Engineer: The target is an acylphosphatase from a Vulcanimicrobiota bacterium: MRERRNVRIRGGVQGVFFRATVRRIASRYDVHGFVRNVGTDVVEIEAEGAAEVVNAFIADVLAHPPPGARIDDLRSEAVAVLRETGFCVKADLRMRAGE

The starting design is a 90-residue minibinder: SSNKIIARAAENIGRAILYFMIMIEGQGILAPKEKEALEKLLKRAKKLAKSEEGRKVLEERLKELKKRAKGKSPAVEEVIKKLEEILKER

Structure prediction before any mutation:
């Protein structure tokens, strides 16, 4: 069954090559979507594909963070399938000041 | 130090196994790709458990994982059983 998941990893995860690491791991899986920085301390991954492949991919990311990364919190939720192709690094998503 | 590196690696493996268990907790059996993923996680856990530092972290994580696994599914129980088996190998 095709599934898409949004995963947010919070911690010391920016400035340590986390996005490049995620993209490299993604190349070993039949997954589509993106990785990007959010705010100052979150890496967001959306991954779409066969449910078991998406699960395996995210588990692999969590098992092999880049050196220097510290994972403090994880959120994961199912989101609407977009039938996206490819896996890319997206531009950073900034948080609004004062929110 | 190498102890902090090993401990951090063991924490990462524990986190990955927890996520894996949450994603499969409604299943009766593991799919082939899930079995493959679990075996990779367990292989790394076994390697880290060769050190006292890695074993200590993984044993603490096993306690937490067993609380999460209580009453969930045969697939989740299989994950716990396999992790217990590798931690008994010493």
């Amino acid at each position: 069954m095709r599934e898409r998941r949004n995963v947010r990893i919070r911690g010391g995860v920016q400035g340590v090559f986390f996005r490049a690491t995620v993209r490299r791991i993604a190349s070993r899986y039949d997954v589509h979507g993106f990785v990007r920085n959010v705010g100052t301390d979150v890496v967001e991954i959306e991954a779409e594909g066969a449910a078991e492949v998406v699960n395996a991919f995210i588990a692999d990311v969590l098992a092999h963070p880049p050196p220097g990364a510290r994972i403090d919190d994880l959120r994961s939720e199912a989101v609407a399938v977009l039938r996206e192709t490819g896996f890319c690094v997206k531009a950073d998503l900034r948080m609004r000041a004062g929110e | 130090s190498s102890n902090k590196i090993i401990a951090r690696a063991a924490e990462n493996i524990g986190r990955a196994i927890l996520y894996f268990m949450i994603m499969i907790e409604g299943q009766g059996i593991l799919a082939p790709k899930e079995k493959e993923a679990l075996e990779k996680l367990l292989k790394r856990a076994k390697k880290l458990a060769k050190s006292e530092e890695g074993r200590k972290v993984l044993e603490e994580r096993l306690k937490e994982l067993k609380k999460r696994a209580k009453g969930k599914s045969p697939a989740v129980e299989e994950v716990i059983k396999k992790l217990e088996e590798i931690l008994k190998e010493r």

How does it sit?

Analyst: All structures and outcomes here come from a prediction model, and real binding may differ. On the binder's first helix, N12, I13 and A16 cover the target patch formed by A59, L62, A63 and P65. Binder R15 hydrogen-bonds to the backbone of target I71, Y19 lies against target I58, L62 and L74, and M23 meets target R5 and N55. From the binder's loop and second helix, A31, K33 and E34 gather around target E52, A37 rests on target A56, and R44 hydrogen-bonds to target H64. This is the working design until a mutant improves on it.

Engineer: Does K33Q + A37L strengthen the binder's hold?

Analyst: No, predicted binding gets much weaker. These second-helix positions normally touch target E52 and A56, and the mutant has no reliable placement. Leucine may crowd the target helix, but its effect cannot be separated from losing lysine's charge.

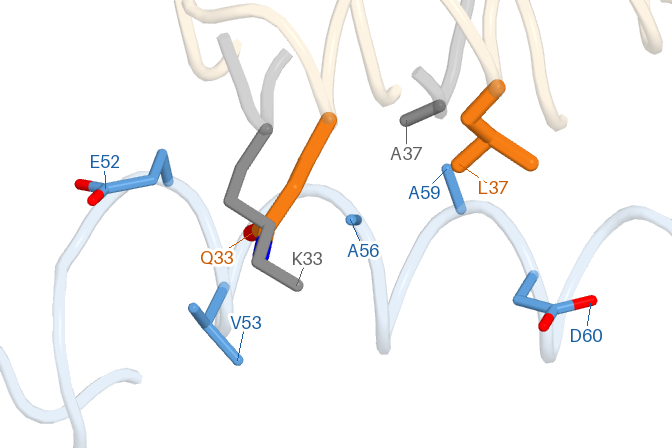
K33Q + A37L near target E52 and A56, with old side chains gray, new ones orange and target residues blue. The close-ups each come from a single predicted structure, whose polar contacts are dashed; the text goes by what most predictions agree on, which may be fewer bonds.

Engineer: Does R8K + N12L weaken or strengthen the grip?

Analyst: It weakens the modelled grip greatly. In the working design's first helix, R8 grazes target A69 and N12 meets target A63 and P65. Lysine keeps the charge and leucine removes a polar amide, but the mutant's pose is too uncertain to show what matters.

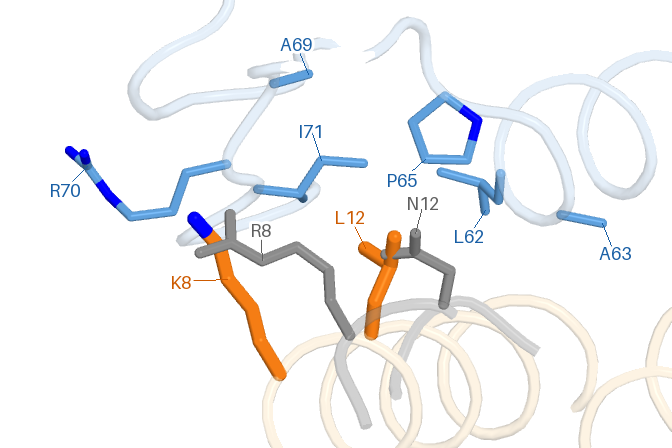
R8K + N12L beside target A63, P65 and A69.

Engineer: Is binding enhanced by A16L + E34V?

Analyst: No, it is predicted to fall sharply, with no dependable pose. Binder A16 nestles against target A59, L62 and A63, where leucine may not fit. Valine also shortens the side chain beside target E52 and suits helices less well, so either replacement could be responsible.

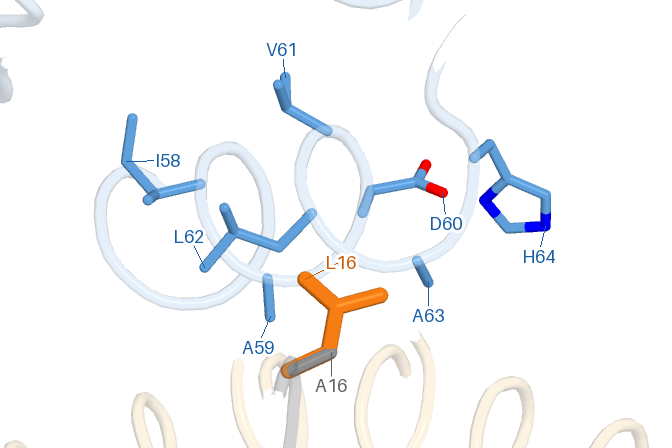
A16L laid onto the earlier pose, near target A59, L62 and A63.

Engineer: I need something at least as good as the working design. Does N12F + R44P clear that bar?

Analyst: No, it is expected to fall far short. Binder F12 reaches target P65 and I71, but P44 gives up the hydrogen bond to target H64, and binder I13 and A16 leave target A63. New contacts, including a salt bridge from binder K40 to target D60, do not compensate. Proline may distort the second helix.

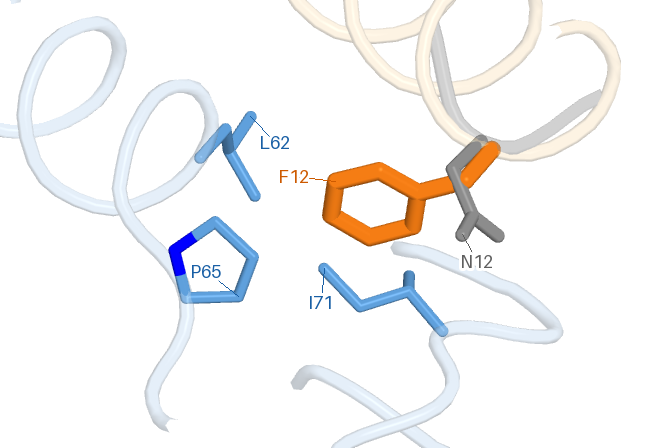
N12F near target L62, P65 and I71, with the old binder laid onto the new pose.

Engineer: Should F20W + K40L be considered a gain-of-binding mutant?

Analyst: Yes, it gains predicted binding, and both replacements join the working design. Neither old side chain has a lasting target contact. Now W20, on the first helix, lies against target A59 and hydrogen-bonds to the backbone of target N55, while L40, on the second, meets target D60. Tryptophan offers a ring NH that phenylalanine lacks, though the credit cannot be divided. The pose also shifts: binder N12 hydrogen-bonds to the target backbone at A69 and I71, and Y19 to target D73, while some first-helix packing is lost.

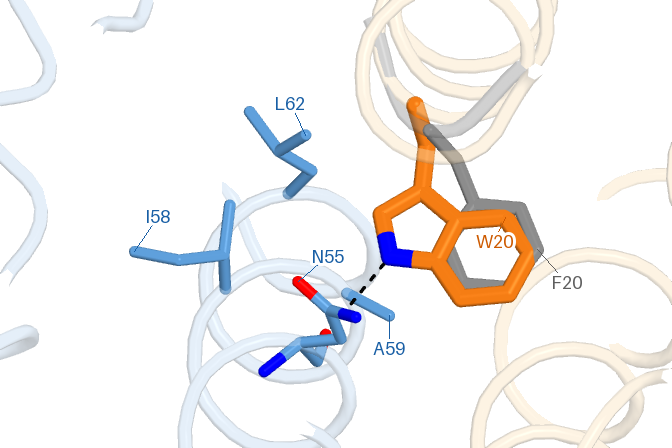
F20W near target N55 and A59, with the old binder laid onto the new pose.

Engineer: Does N12D + E34L strengthen the hold?

Analyst: No, computed binding gets far weaker, and no clear pose emerges. Aspartate puts a charge where binder N12 bonds to the target backbone, while leucine cannot make the hydrogen bond that E34 now forms with target N55. This pair alone cannot tell those effects apart.

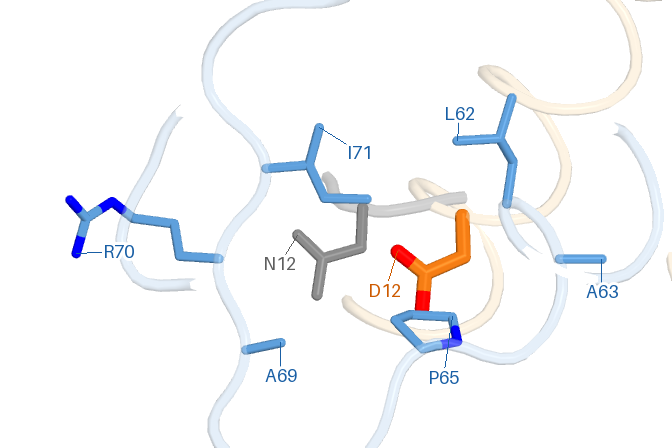
N12D beside target A69, R70 and I71.

Engineer: Which way does Y19V + Q27R move the grip?

Analyst: It strengthens the predicted grip, so both are carried forward. Valine gives up tyrosine's hydrogen bonds to target D72 and D73 but still touches target L74. In the binder's loop, R27 loses glutamine's hydrogen bond to target N55 and only skims the surface. Meanwhile binder R8 gains contact with target R70, and R15 with target D73 and L74. Perhaps the smaller valine lets the first helix settle against that strand.

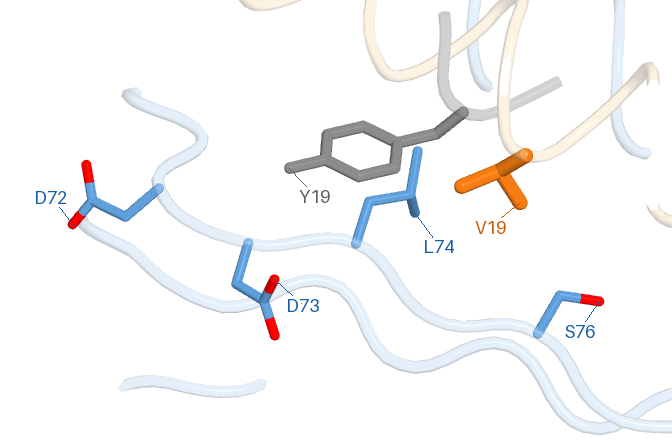
Y19V beside target D72, D73 and L74.

Engineer: Is binding enhanced by M23F?

Analyst: No, it is greatly diminished in the prediction. Binder M23 sits among target R5, N55, I58 and S76. Phenylalanine keeps those neighbours and adds target V7, but binder R8 and R15 lose their newly gained strand contacts. The rigid ring may displace the helix.

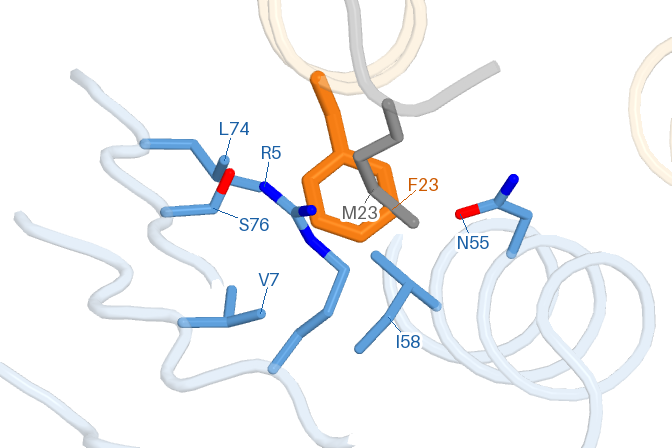
M23F among target R5, V7, N55, I58 and S76.

Engineer: Does M23A at least match the working design?

Analyst: No, its computed binding falls far short. Alanine keeps only target R5, losing N55, I58 and S76. With both a ring and a methyl group faring badly, this hollow seems to suit methionine's combination of reach and flexibility.

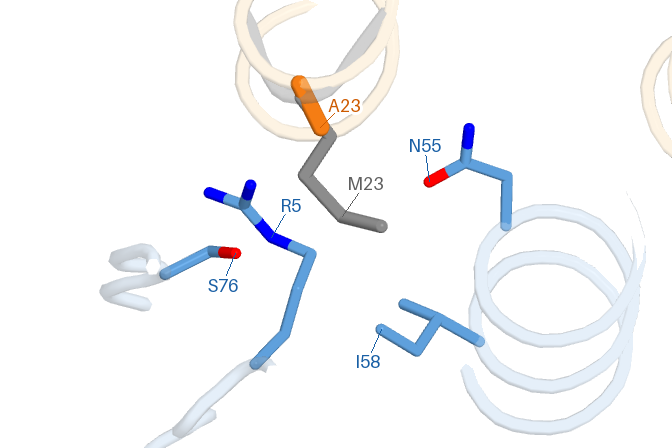
M23A among target R5, N55, I58 and S76.

Engineer: Does A37K + L41G count as a gain of binding?

Analyst: No, a large loss is predicted, with the placement unresolved. On the second helix, L41 covers target A59, L62 and A63. Glycine removes that hydrophobic side chain and may loosen the helix, while lysine may be too long to face target A56.

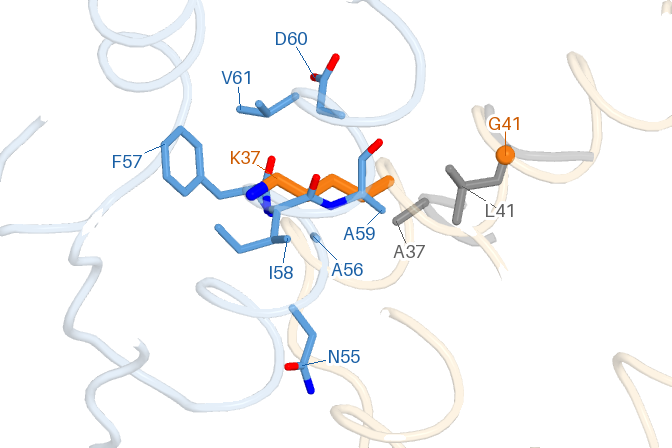
A37K + L41G laid onto the earlier pose, near target A56, A59 and D60.

Engineer: Does N12D alone strengthen the hold?

Analyst: Yes, it strengthens modelled binding and enters the working design. Binder D12 keeps the contact with target I71 and adds a hydrogen bond to its backbone, plausibly because a carboxylate is a good acceptor for a backbone NH. That casts suspicion on E34L in the earlier pair, although the surrounding design has changed since.

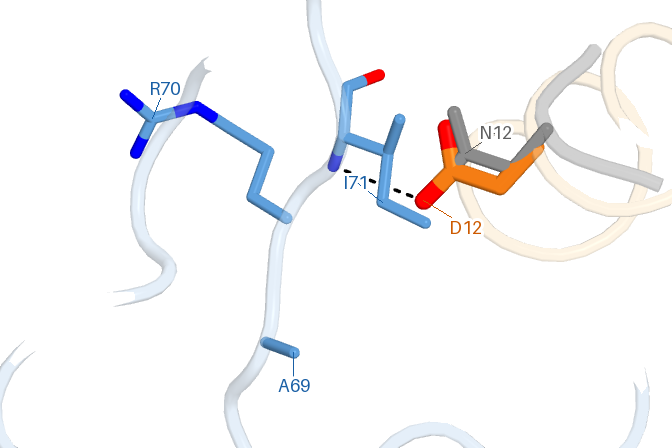
N12D near target A69, R70 and I71.

Engineer: Does E34N weaken or strengthen the grip?

Analyst: It is expected to weaken it severely. Binder E34 lies along target E52 and hydrogen-bonds to target N55, whereas the mutant cannot be placed with confidence. Asparagine is polar but shorter and neutral, so reach, charge or helix stability could matter.

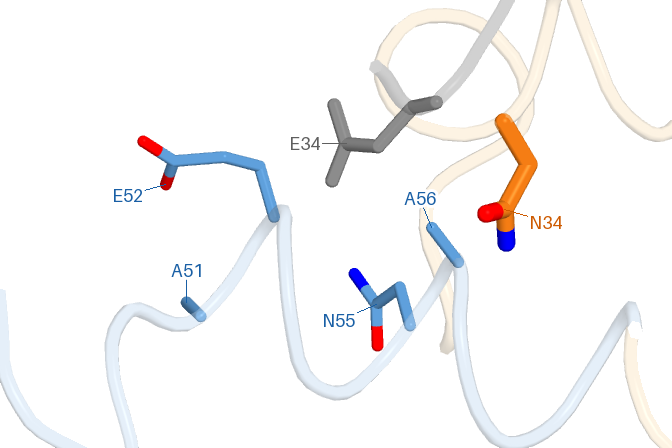
E34N beside target E52 and N55.

Engineer: Is binding enhanced by I13M?

Analyst: No, predicted binding is essentially unaltered, and I13 stays. Either side chain merely brushes target L62, so this hydrophobic exchange probably has little interface to influence.

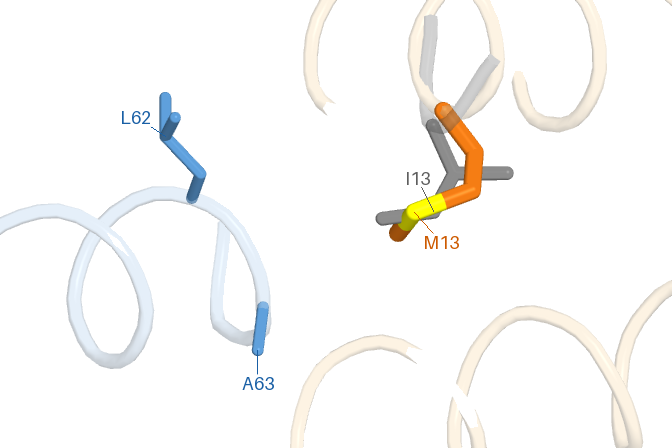
I13M near target L62 and A63.

Engineer: Does A37T + R44F clear the bar set by the working design?

Analyst: No, the prediction puts it far below, without a trustworthy pose. Threonine adds a branch where binder A37 meets target A56. Phenylalanine puts a rigid ring where the flexible, charged R44 now rests on target A63 and P65. Either might spoil the second helix's fit.

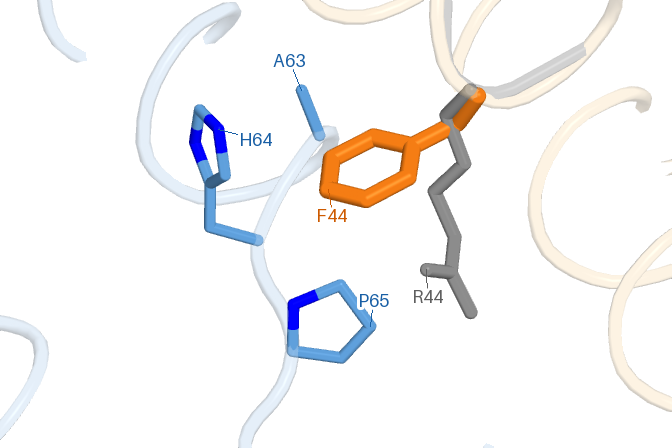
R44F laid onto the earlier pose, near target A63, H64 and P65.

Engineer: Is A37Y + L41D a gain-of-binding mutant?

Analyst: No, it loses heavily in computed binding, and its position is uncertain. Aspartate would bring charge to the nonpolar target patch of A59, L62 and A63, and tyrosine would need much more room over target A56. Both are plausible penalties.

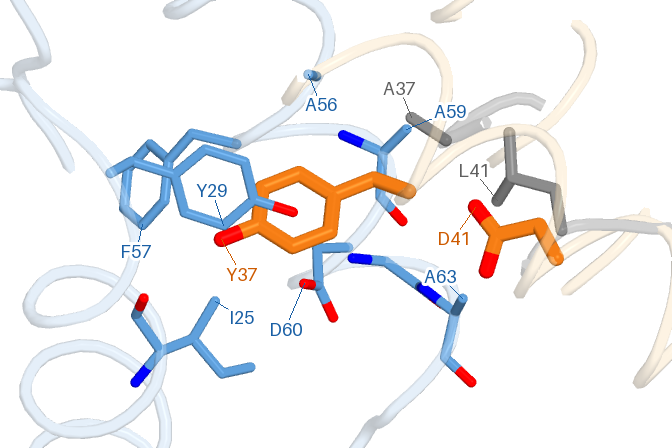
A37Y + L41D laid onto the earlier pose, near target A56, A59, L62 and A63.

Engineer: Does E34D strengthen the hold?

Analyst: No, predicted binding gets much weaker, with no settled pose. Aspartate keeps the charge, so charge alone is insufficient. As with asparagine, the shorter side chain may miss target N55 or support the helix less well.

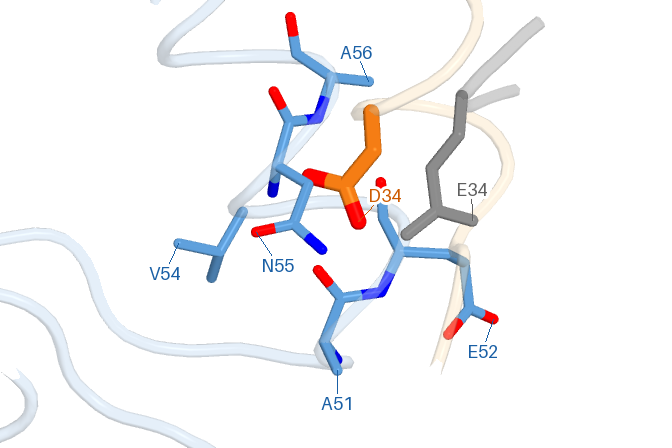
E34D laid onto the earlier pose, near target E52 and N55.

Engineer: Does R15Y + R27H loosen or tighten the grip?

Analyst: It loosens the modelled grip greatly. Binder Y15 trades arginine's hydrogen bond to the target I71 backbone for bonds to target D73 and the L74 backbone, while binder R8 picks up target I71. H27, like R27, hardly reaches the target. The contacts do not explain the drop, though both replacements remove positive charge near acidic target residues.

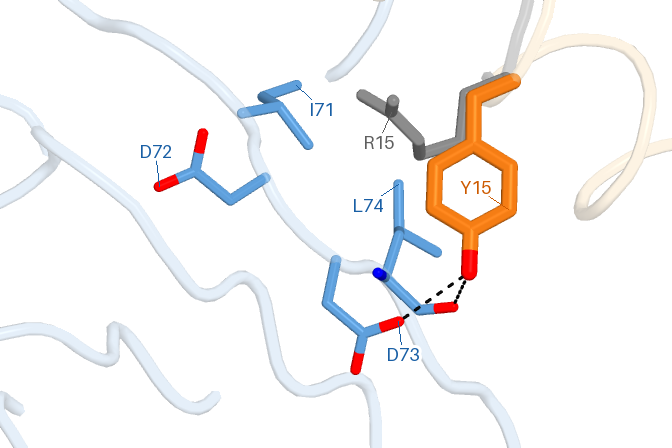
R15Y beside target I71, D73 and L74.

Engineer: Is binding enhanced by L40I?

Analyst: No, it is predicted to diminish. Binder L40 lies against target D60 and H64, whereas isoleucine only grazes target A63 and H64, and neighbouring binder L41 loses target L62. Branching closer to the backbone seems to fit this surface less well.

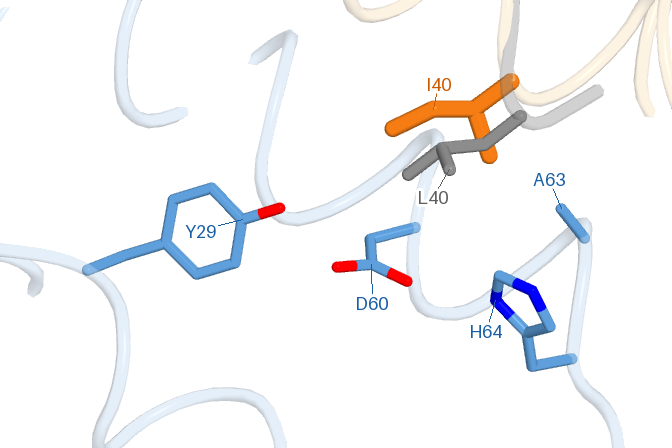
L40I near target D60, A63 and H64.

Engineer: Is E34D + A37R at least as good as the working design?

Analyst: No, expected binding falls far short, and the binder has no convincing placement. Arginine may crowd target A56, but E34D alone already brings a large loss, so this says little about A37R.

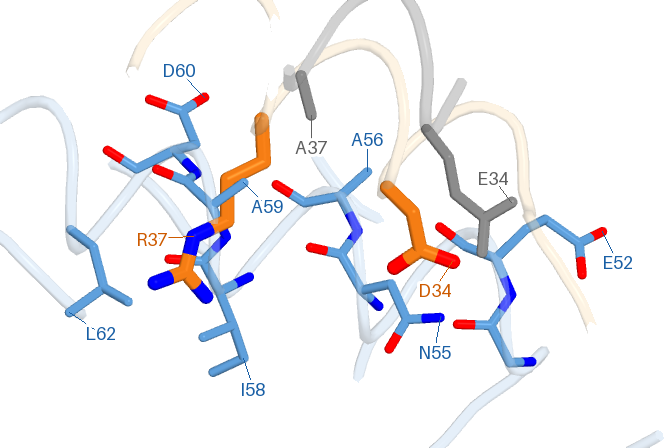
E34D + A37R laid onto the earlier pose, near target E52, N55 and A56.

Engineer: Which design comes out best overall?

Analyst: The one carrying N12D + Y19V + F20W + Q27R + K40L, predicted to bind far better than the start, with a confidently modelled interface: SSNKIIARAAEDIGRAILVWMIMIEGRGILAPKEKEALELLLKRAKKLAKSEEGRKVLEERLKELKKRAKGKSPAVEEVIKKLEEILKER

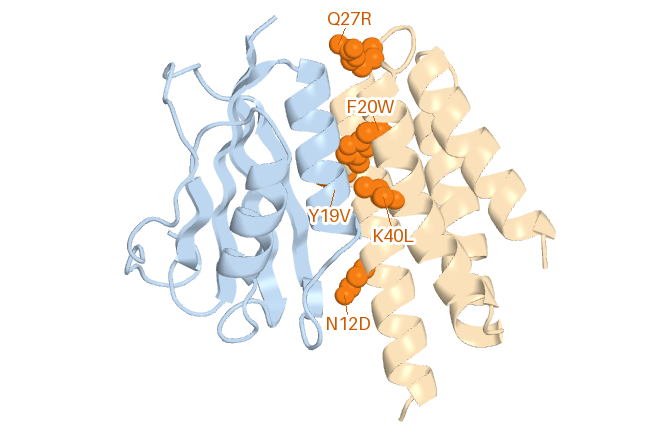
The whole final complex, with the target pale blue, the binder pale orange and side chains that differ from the start as orange spheres.

Engineer: What does this target want from a binder?

Analyst: The predictions favor a first helix that engages the target's strand, with binder D12 and R15 hydrogen-bonding to the backbone of target I71 and a compact V19 against target L74. Further along, they favor W20, a broad ring that bonds to the backbone of target N55, and a long, flexible M23 beside target I58. On the second helix, they favor a full-length glutamate at 34 reaching target N55, and leucines at 40 and 41 covering the target surface from A59 to H64. Support for binder V19, W20 and L41 comes only from paired replacements.

They argue against shortening binder E34, putting alanine or phenylalanine at 23, or using isoleucine at 40. More tentatively, since these changes always come paired, they favor keeping binder A16 and A37 small where they face the target helix, and avoiding glycine or charge at 41 and proline at 44.